The target is an SCP2 domain-containing protein from the Bacteroidota/Chlorobiota group.

Target sequence: MNLNEIKESITKISEKSNKKFNSKLKFIFDDGVIFIDDTKDKIDINNNDCKAECSIKISNDNFHKLIKKELNVSLALINGDIIIEGDMSIAIKIAELFE

Starting binder sequence: SEEEERRRRRIRFLRLLIRQAEERIDILEEMMEESKGDPEARRSLRFKLHRLRGLKRQLEKELEKVEAEEN

In silico complex, binder last:
């Protein structure tokens, strides 16, 4: 999965979700970032490397497995395949979207 | 209520993660004891232990926070 395909997938997930987290979240992939600003009425999703309250580092391949529900999230966290920096509350809320 | 069920699921998930982190830390600490004389192995184990101990602390803080958030 390339960064553009990932951005499209995240955008579709956000459109299906009714839950606001009222924060800034950044995904860090092999080939770039996806920055999500949910602090305003309309969610903004872009590729700018901005400061966020929560950063989630994950490979492109592991993200692909995650959205296909083929990745065990708890084991991925324990093994270091997913690395969370910053606000854990935001990360847990995001994890619930992939259940 | 639906919000209470979500909170309980979140607590269970956090407790599972903490338990899994503890189990992995125990394994890595045993491997550290067994790796005396192998500096590269010990360096790798220390990095993994440092990361896991940090993760466990974050999860414990989050669990305390979620447990304190009662309606």
């Amino acid at each position: 999965m390339n960064l553009n395909e990932i951005k499209e997938s995240i955008t579709k997930i956000s459109e299906k979700s009714n839950k606001k987290f009222n924060s800034k979240l950044k995904f860090i992939f092999d080939d770039g970032v996806i920055f999500i600003d949910d602090t305003k009425d309309k969610i903004d999703i872009n590729n700018n490397d901005c400061k966020a309250e929560c950063s989630i580092k994950i490979s492109n391949d592991n993200f692909h497995k995650l959205i296909k529900k083929e990745l065990n999230v708890s084991l991925a966290l324990i093994n270091g395949d997913i690395i969370i920096e910053g606000d854990m509350s935001i990360a847990i809320k995001i994890a619930e979207l992939f259940e | 209520s639906e919000e209470e069920e979500r909170r309980r699921r979140r607590i269970r998930f956090l407790r599972l993660l903490i338990r899994q982190a503890e189990e992995r830390i125990d394994i890595l600490e045993e491997m550290m004891e067994e790796s005396k004389g192998d500096p590269e192995a010990r360096r790798s184990l220390r990095f993994k232990l440092h990361r896991l101990r940090g993760l466990k602390r974050q999860l414990e803080k989050e669990l305390e926070k979620v447990e304190a958030e009662e309606n």

All structures and binding effects here come from computation, not measurement.

## Variant 1: F13->E/R51->D

F13, on the binder's first helix, rests against target I92, while R51, on its second, hydrogen-bonds to the backbone of target L77 and I78. Placed in the starting design, F13->E/R51->D shifts predicted binding very unfavorably. No reliable bound arrangement emerges. Probably a carboxylate suits neither site, being costly to bury against isoleucine and unable to donate hydrogen bonds to backbone carbonyls.

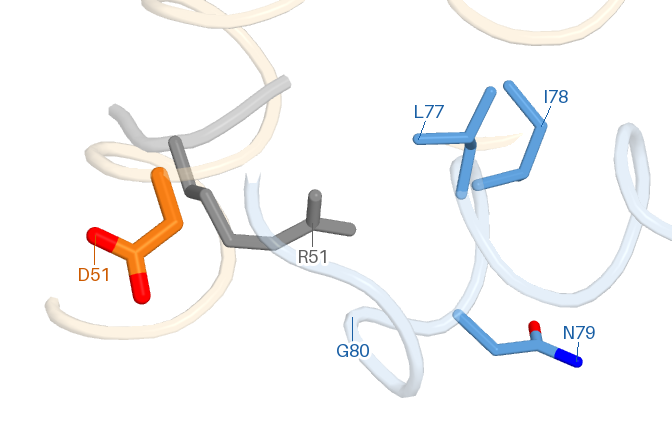
R51->D near target L77, I78, N79 and G80, with the old side chain gray, the new one orange and target residues blue. Dashes in these pictures mark polar contacts in a single prediction; some don't hold up in repeat predictions, and the text doesn't count them.

## Variant 2: R24->H/L59->I/K65->D

Binder R24 lies against target I78 and hydrogen-bonds to N79. On the second helix, L59 touches target M88 and K65 hydrogen-bonds to S89. The predicted outcome of replacing all three is a steep decline. H24 keeps only the I78 contact, I59 and D65 disengage, and binder E62 loses its hydrogen bonds to target S89. A loosened hold around M88 and S89 may explain the drop.

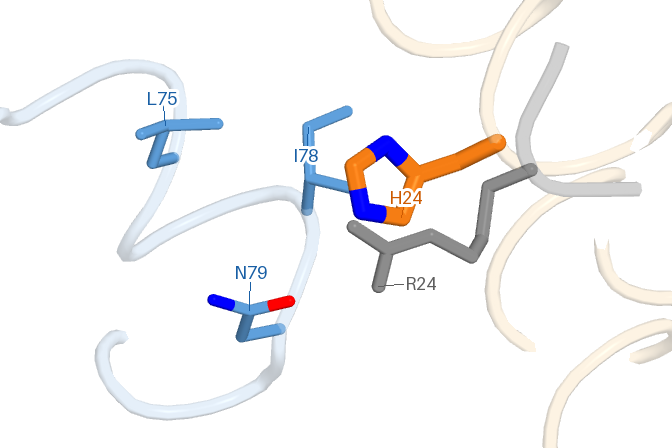
R24->H beside target L75, I78 and N79.

## Variant 3: F13->H/A21->E/L52->F

Binder F13 contacts target I92, A21 grazes target I78, and L52 leans on that same isoleucine. With these replacements, predicted binding goes down sharply. The model cannot place the binder with any certainty. Plausibly, histidine is too polar for the I92 surface, or the added charge and bulk sit badly around I78.

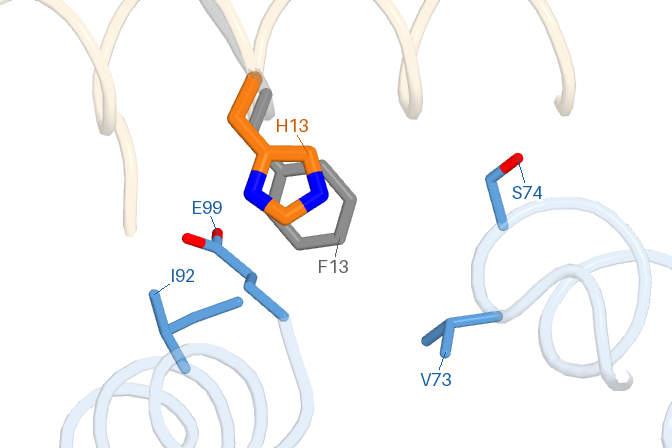
F13->H, overlaid on the earlier design's pose, with target V73, S74, I92 and E99.

## Variant 4: R10->L/A21->L

On the first helix, binder R10 lies along target I92 and forms a salt bridge with E96, while A21 just reaches target I78. The predicted affinity conferred by R10->L/A21->L trails that of the starting design. Both leucines make nonpolar contacts, and binder R6 takes over the salt bridge. However, binder F13 and L14 leave target I92, and L17 trades target L77 for I78. The new contacts seem to come at the cost of how the helix is seated.

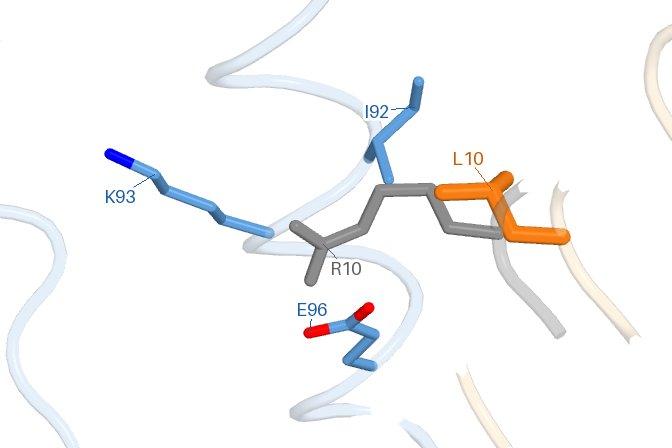
R10->L with target I92, K93 and E96.

## Variant 5: L14->V/A21->E/R51->Y

Binder L14 touches target I92, A21 sits at the edge of target I78, and R51 bonds to the target backbone at L77 and I78. With this set included, the binder is expected to underperform the starting design badly. Its position on the target is unresolved. Valine may be too short to reach I92, and A21->E again puts a charge beside a hydrophobic residue, but no single replacement can be blamed.

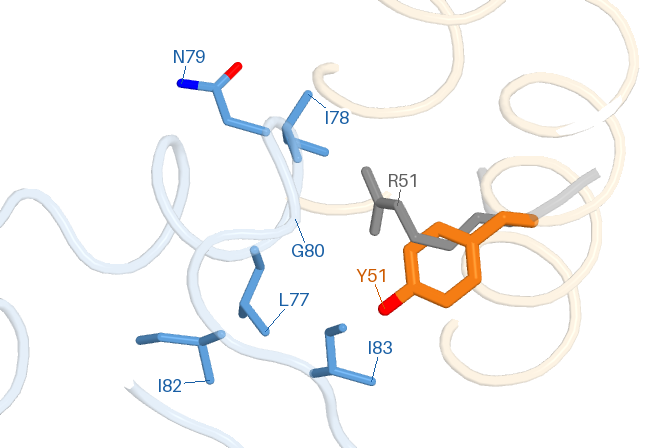
R51->Y, overlaid on the earlier design's pose, with target L77 through G80, I82 and I83.

## Variant 6: R24->Y/R51->W

These two binder arginines, one on each helix, hydrogen-bond around target L77, I78 and N79. Replacing them with aromatics greatly weakens predicted binding. There is no dependable complex to inspect, though two large, rigid rings may be hard to fit around I78 together.

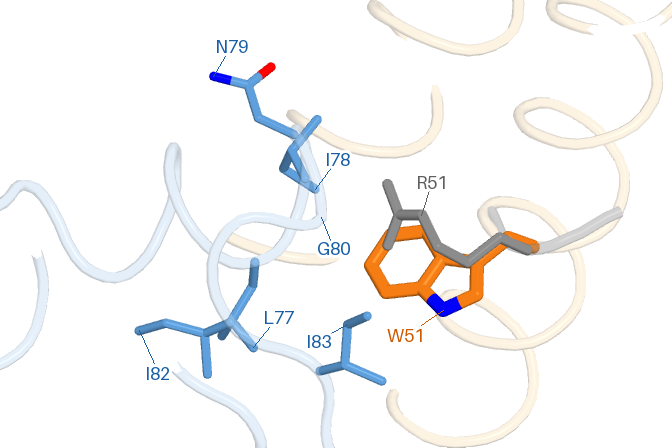
R51->W near target L77 through G80, I82 and I83.

## Variant 7: R24->L/R51->Y/E62->V

Besides the arginines flanking target I78, this variant replaces binder E62, which contacts target M88 and hydrogen-bonds to both the side chain and backbone of S89. The combination shifts modelled binding strongly for the worse. L24 still touches I78, and Y51 bonds to the L77 backbone while resting on target G80. V62 stays against M88 and S89 but cannot hydrogen-bond through its side chain, and binder K65 lets go of S89 too. Losing that polar anchor is a likely contributor.

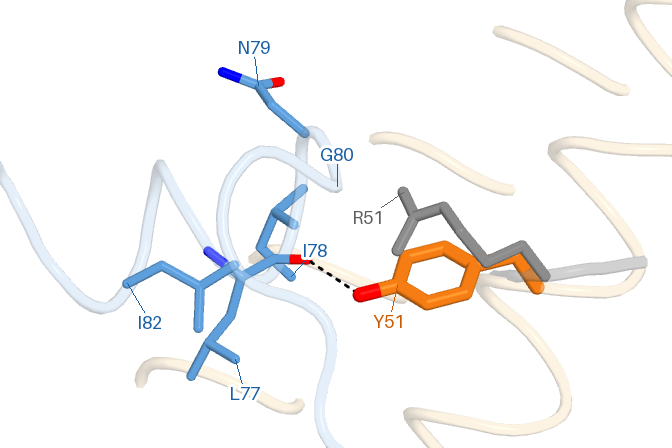
R51->Y with target L77 through G80 and I82.

## Variant 8: A21->Y/K65->Y

Binder A21 makes glancing contact with target I78, and K65 hydrogen-bonds to target S89. Both become tyrosine, and the computed result is a large decline. No convincing binding mode is found. A ring at 21 could crowd I78, and one at 65 may not reproduce the flexible lysine's bond.

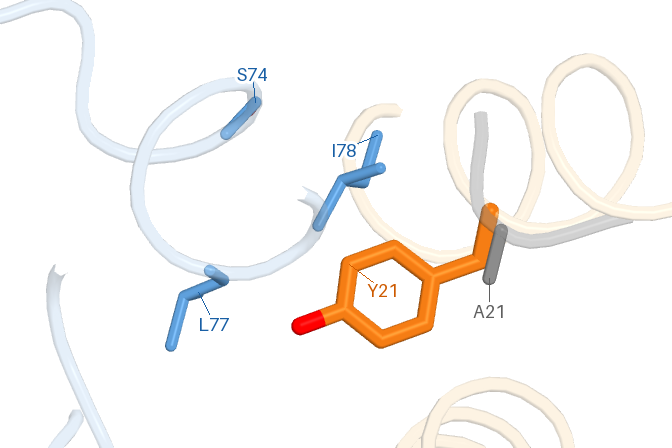
A21->Y near target S74, L77 and I78.

## Variant 9: Q20->L/E62->P

Binder Q20 lies against target I78, and E62 engages target M88 and S89. With Q20->L/E62->P, predicted binding falls a long way. The binder's placement is uncertain. Proline is the more natural suspect, since it removes the carboxylate and tends to disrupt a helix, but the pair cannot be separated here.

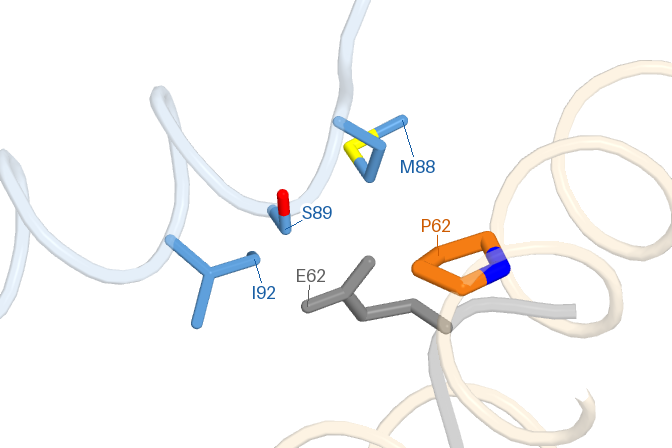
E62->P near target M88, S89 and I92.

## Variant 10: R24->F/L52->N/E62->V

Binder R24 and L52 both touch target I78, with R24 also bonding to N79, while E62 holds target S89. The expected affinity of this variant is far below that of the starting design. No trustworthy complex forms. It shares E62->V with variant 7, which adds to the suspicion that the S89 hydrogen bonds matter.

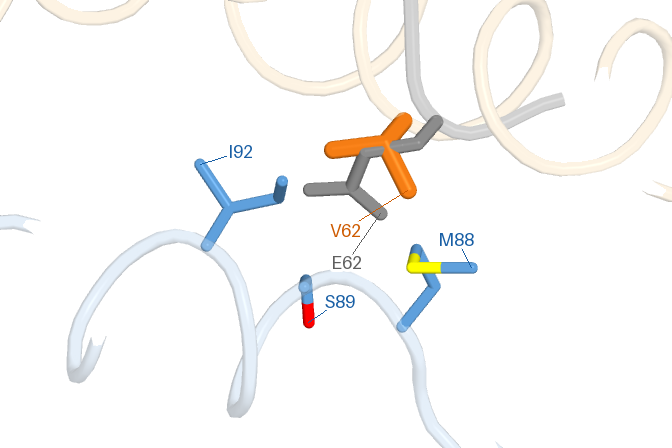
E62->V near target M88, S89 and I92.

## Variant 11: R10->H/L17->M

Binder R10 contacts target I92 and pairs with E96, and L17, two turns along, sits on target S74 and L77. Carrying R10->H/L17->M, the binder is predicted to underperform the starting design. M17 extends to target I78, and the second helix picks up contacts at target I78, G80 and I84. Those gains apparently do not repay the loss of the salt bridge, of binder F13's contact with I92, and of a bond from binder E62 to target S89.

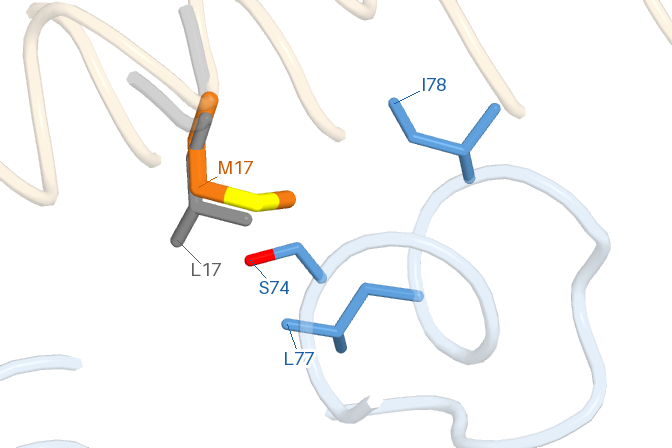
L17->M with target S74, L77 and I78.

## Variant 12: R6->K/Q20->W/E62->T

Binder R6 lies near the like-charged target K19, Q20 touches target I78, and E62 bonds to target S89. These replacements severely weaken computed binding. The model settles on no clear arrangement. Lysine leaves the charge at 6 unchanged, so tryptophan's bulk or threonine's short reach seems the likelier cause.

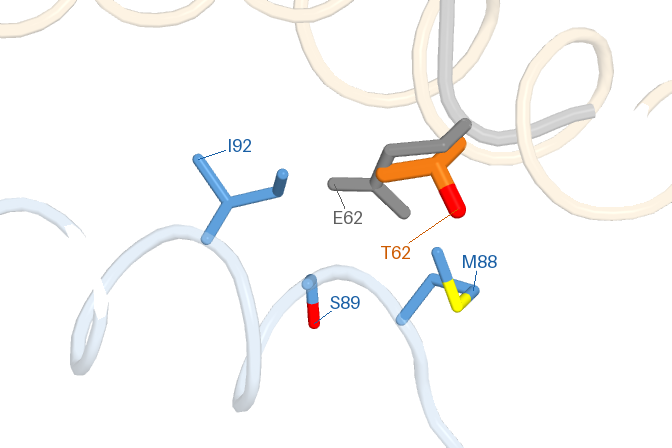
E62->T near target M88, S89 and I92.

## Variant 13: R51->Y/Q58->E

On the second helix, binder R51 bonds to the backbone of target L77 and I78, and Q58 rests on target M88. R51->Y/Q58->E shifts predicted binding favorably, and this becomes the best design so far, with both replacements carried forward.

Y51 hydrogen-bonds to the backbone of target L77 and I82 and lies against G80 and I83, whereas E58 only brushes M88. Binder F13 gains contacts with target A95, E96 and E99, and binder E62 no longer sits close to the like-charged target D87. Tyrosine plausibly suits this spot by combining a hydrogen-bond donor with a flat face for packing against glycine. Its contribution is not isolated, but the losses in variants 5 and 7 now look more attributable to its companions there.

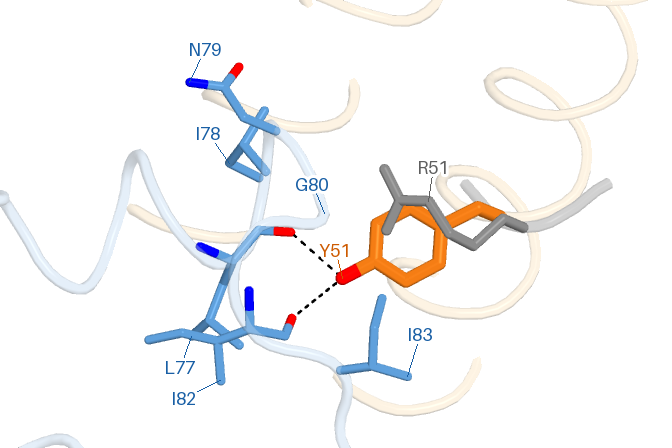
R51->Y with target L77 through G80, I82 and I83.

## Variant 14: M31->Q/P39->E

Binder M31, on the first helix, and P39, early in the second, make no lasting contact with the target. The predicted outcome of replacing them is a decline from the best design so far. The new residues also stay clear of the target, yet binder R10 and F13 lose their packing against target E96. Local contacts do not explain this, so any effect may run through the binder's own fold.

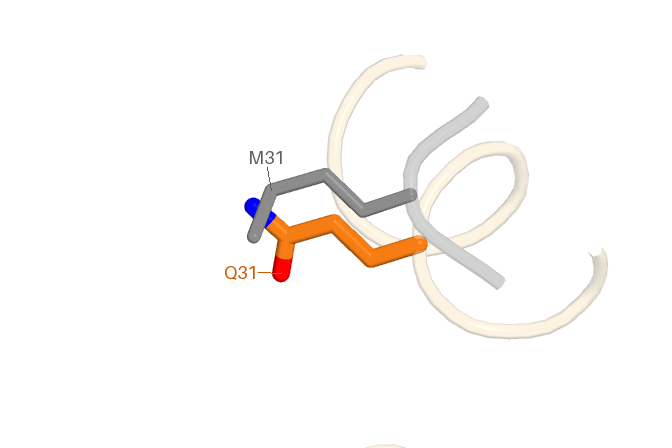
M31->Q, with no target residue near enough to be drawn.

## Variant 15: R10->E/F13->M

Binder R10 now lies across target I92, K93 and E96, forming a salt bridge with the last, and F13 spans target V73, I92, A95, E96 and E99. With R10->E/F13->M, modelled binding goes down relative to the best design so far. E10 still touches I92 but puts a negative charge beside E96, and M13 retains only A95 and E99. Binder E62 and K65 also lose hydrogen bonds to target S89. Repulsion and the loss of a broad aromatic face could both contribute.

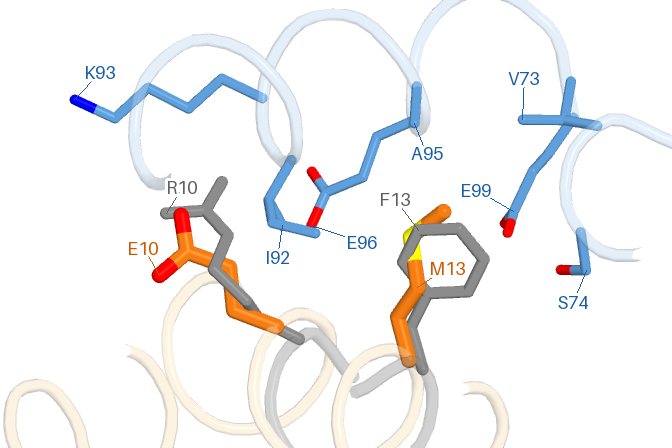
F13->M/R10->E with target V73, S74, I92, K93, A95, E96 and E99.

## Variant 16: Q20->N/E62->R

Binder Q20 contacts target I78, while E62 touches target M88 and bonds to S89. The predicted affinity conferred by Q20->N/E62->R falls far short of the best design so far. No credible docking results. Asparagine offers I78 less surface, and arginine swaps a hydrogen-bond acceptor for a donor, which may not suit S89.

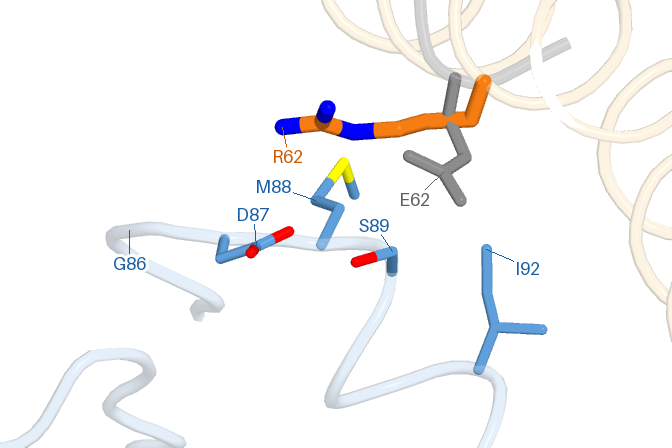
E62->R near target G86 through S89 and I92.

## Variant 17: R10->D/Y51->V

Binder R10 pairs with target E96, and Y51 bonds to the target backbone while covering G80 and I83. With both replaced, the binder is expected to do much worse than the best design so far. Its location on the target is ill-defined. Aspartate would likely repel E96, and valine has neither the reach nor the hydroxyl of tyrosine.

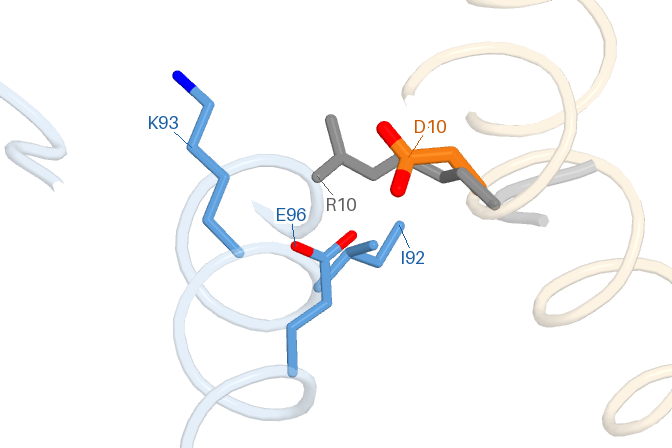
R10->D near target I92, K93 and E96.

## Variant 18: Q20->L/L52->N/L59->F

Binder Q20 and L52 contact target I78 from opposite helices, and L59 touches target M88. Q20->L/L52->N/L59->F strengthens predicted binding, and all three are carried into the new best design so far.

L20 spreads over target S74, L75 and I78, and F59 bridges target M88 and I92. N52 largely withdraws from I78, but binder L55 now rests there and R24 bonds to its backbone. Binder E58 settles against M88, while L17 loses target L77 and Y51 loses its bond to target I82. Fuller coverage of both hydrophobic patches probably explains the gain, though the credit cannot be divided. Q20->L and L52->N also appeared in variants 9 and 10, each alongside the loss of E62.

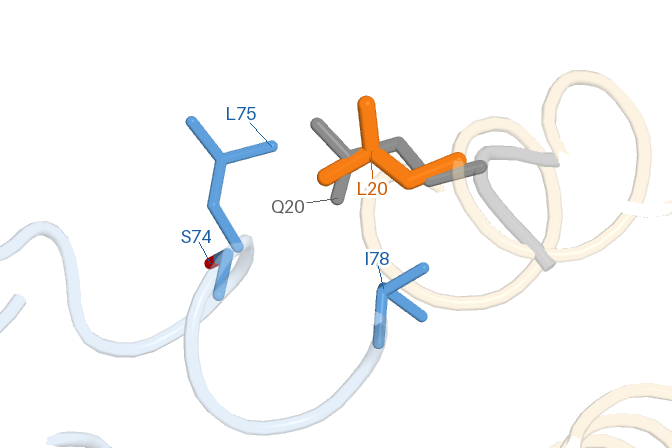
Q20->L with target S74, L75 and I78.

## Variant 19: L16->Q/R24->A/E58->G

Binder L16 skims target S74, R24 lies on target I78 and bonds to its backbone, and E58 touches target M88. Placed in the best design so far, these replacements leave predicted binding about where it was, and they are not kept. Q16 lightly contacts target S74 and E99, while A24 and G58 hardly reach their former partners. These positions appear dispensable here, perhaps because binder L20 and F59 already cover I78 and M88.

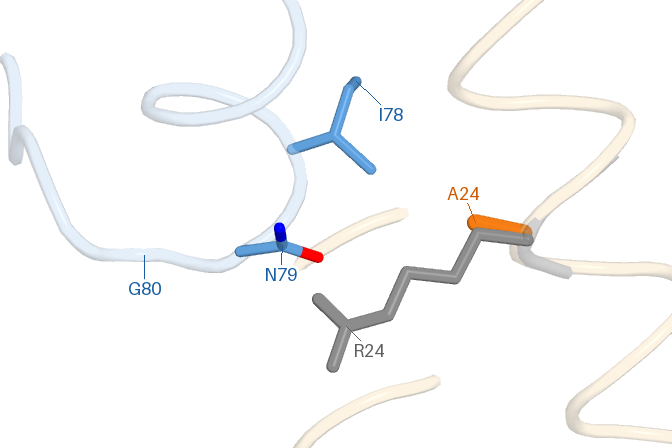
R24->A near target I78, N79 and G80.

## What this target wants from a binder

The best design overall is variant 18, which carries Q20->L/R51->Y/L52->N/Q58->E/L59->F. It has a confidently modelled interface and is predicted to bind better than the starting design.

Final sequence: SEEEERRRRRIRFLRLLIRLAEERIDILEEMMEESKGDPEARRSLRFKLHYNRGLKREFEKELEKVEAEEN

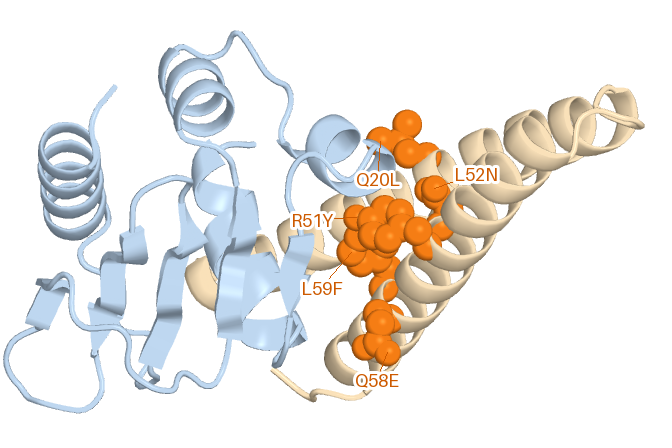
The final complex, with the target pale blue, the binder pale orange and the side chains that differ from the start as orange spheres.

The predictions favor nonpolar coverage of two helical patches on the target. Around target S74, L75 and I78, leucines at binder positions 17, 20 and 55 provide it. Around target M88 and I92, it comes from phenylalanines at binder 13 and 59, supported by L14.

At the margins, they favor specific polar partners: arginine at binder 10 for target E96, glutamate at 62 and lysine at 65 for target S89, and tyrosine at 51 to bond to the target L77 backbone while covering G80 and I83. Binder positions 16, 24 and 58 look tolerant once the hydrophobic patches are covered.

They disfavor an acid at binder 10, a polar replacement for F13, charge or bulk at 21, and a short side chain at 51. Every variant that gave up E62 was predicted to bind far worse, and even changes away from the interface were not free. Because replacements always came in groups, these preferences remain inferences from combinations.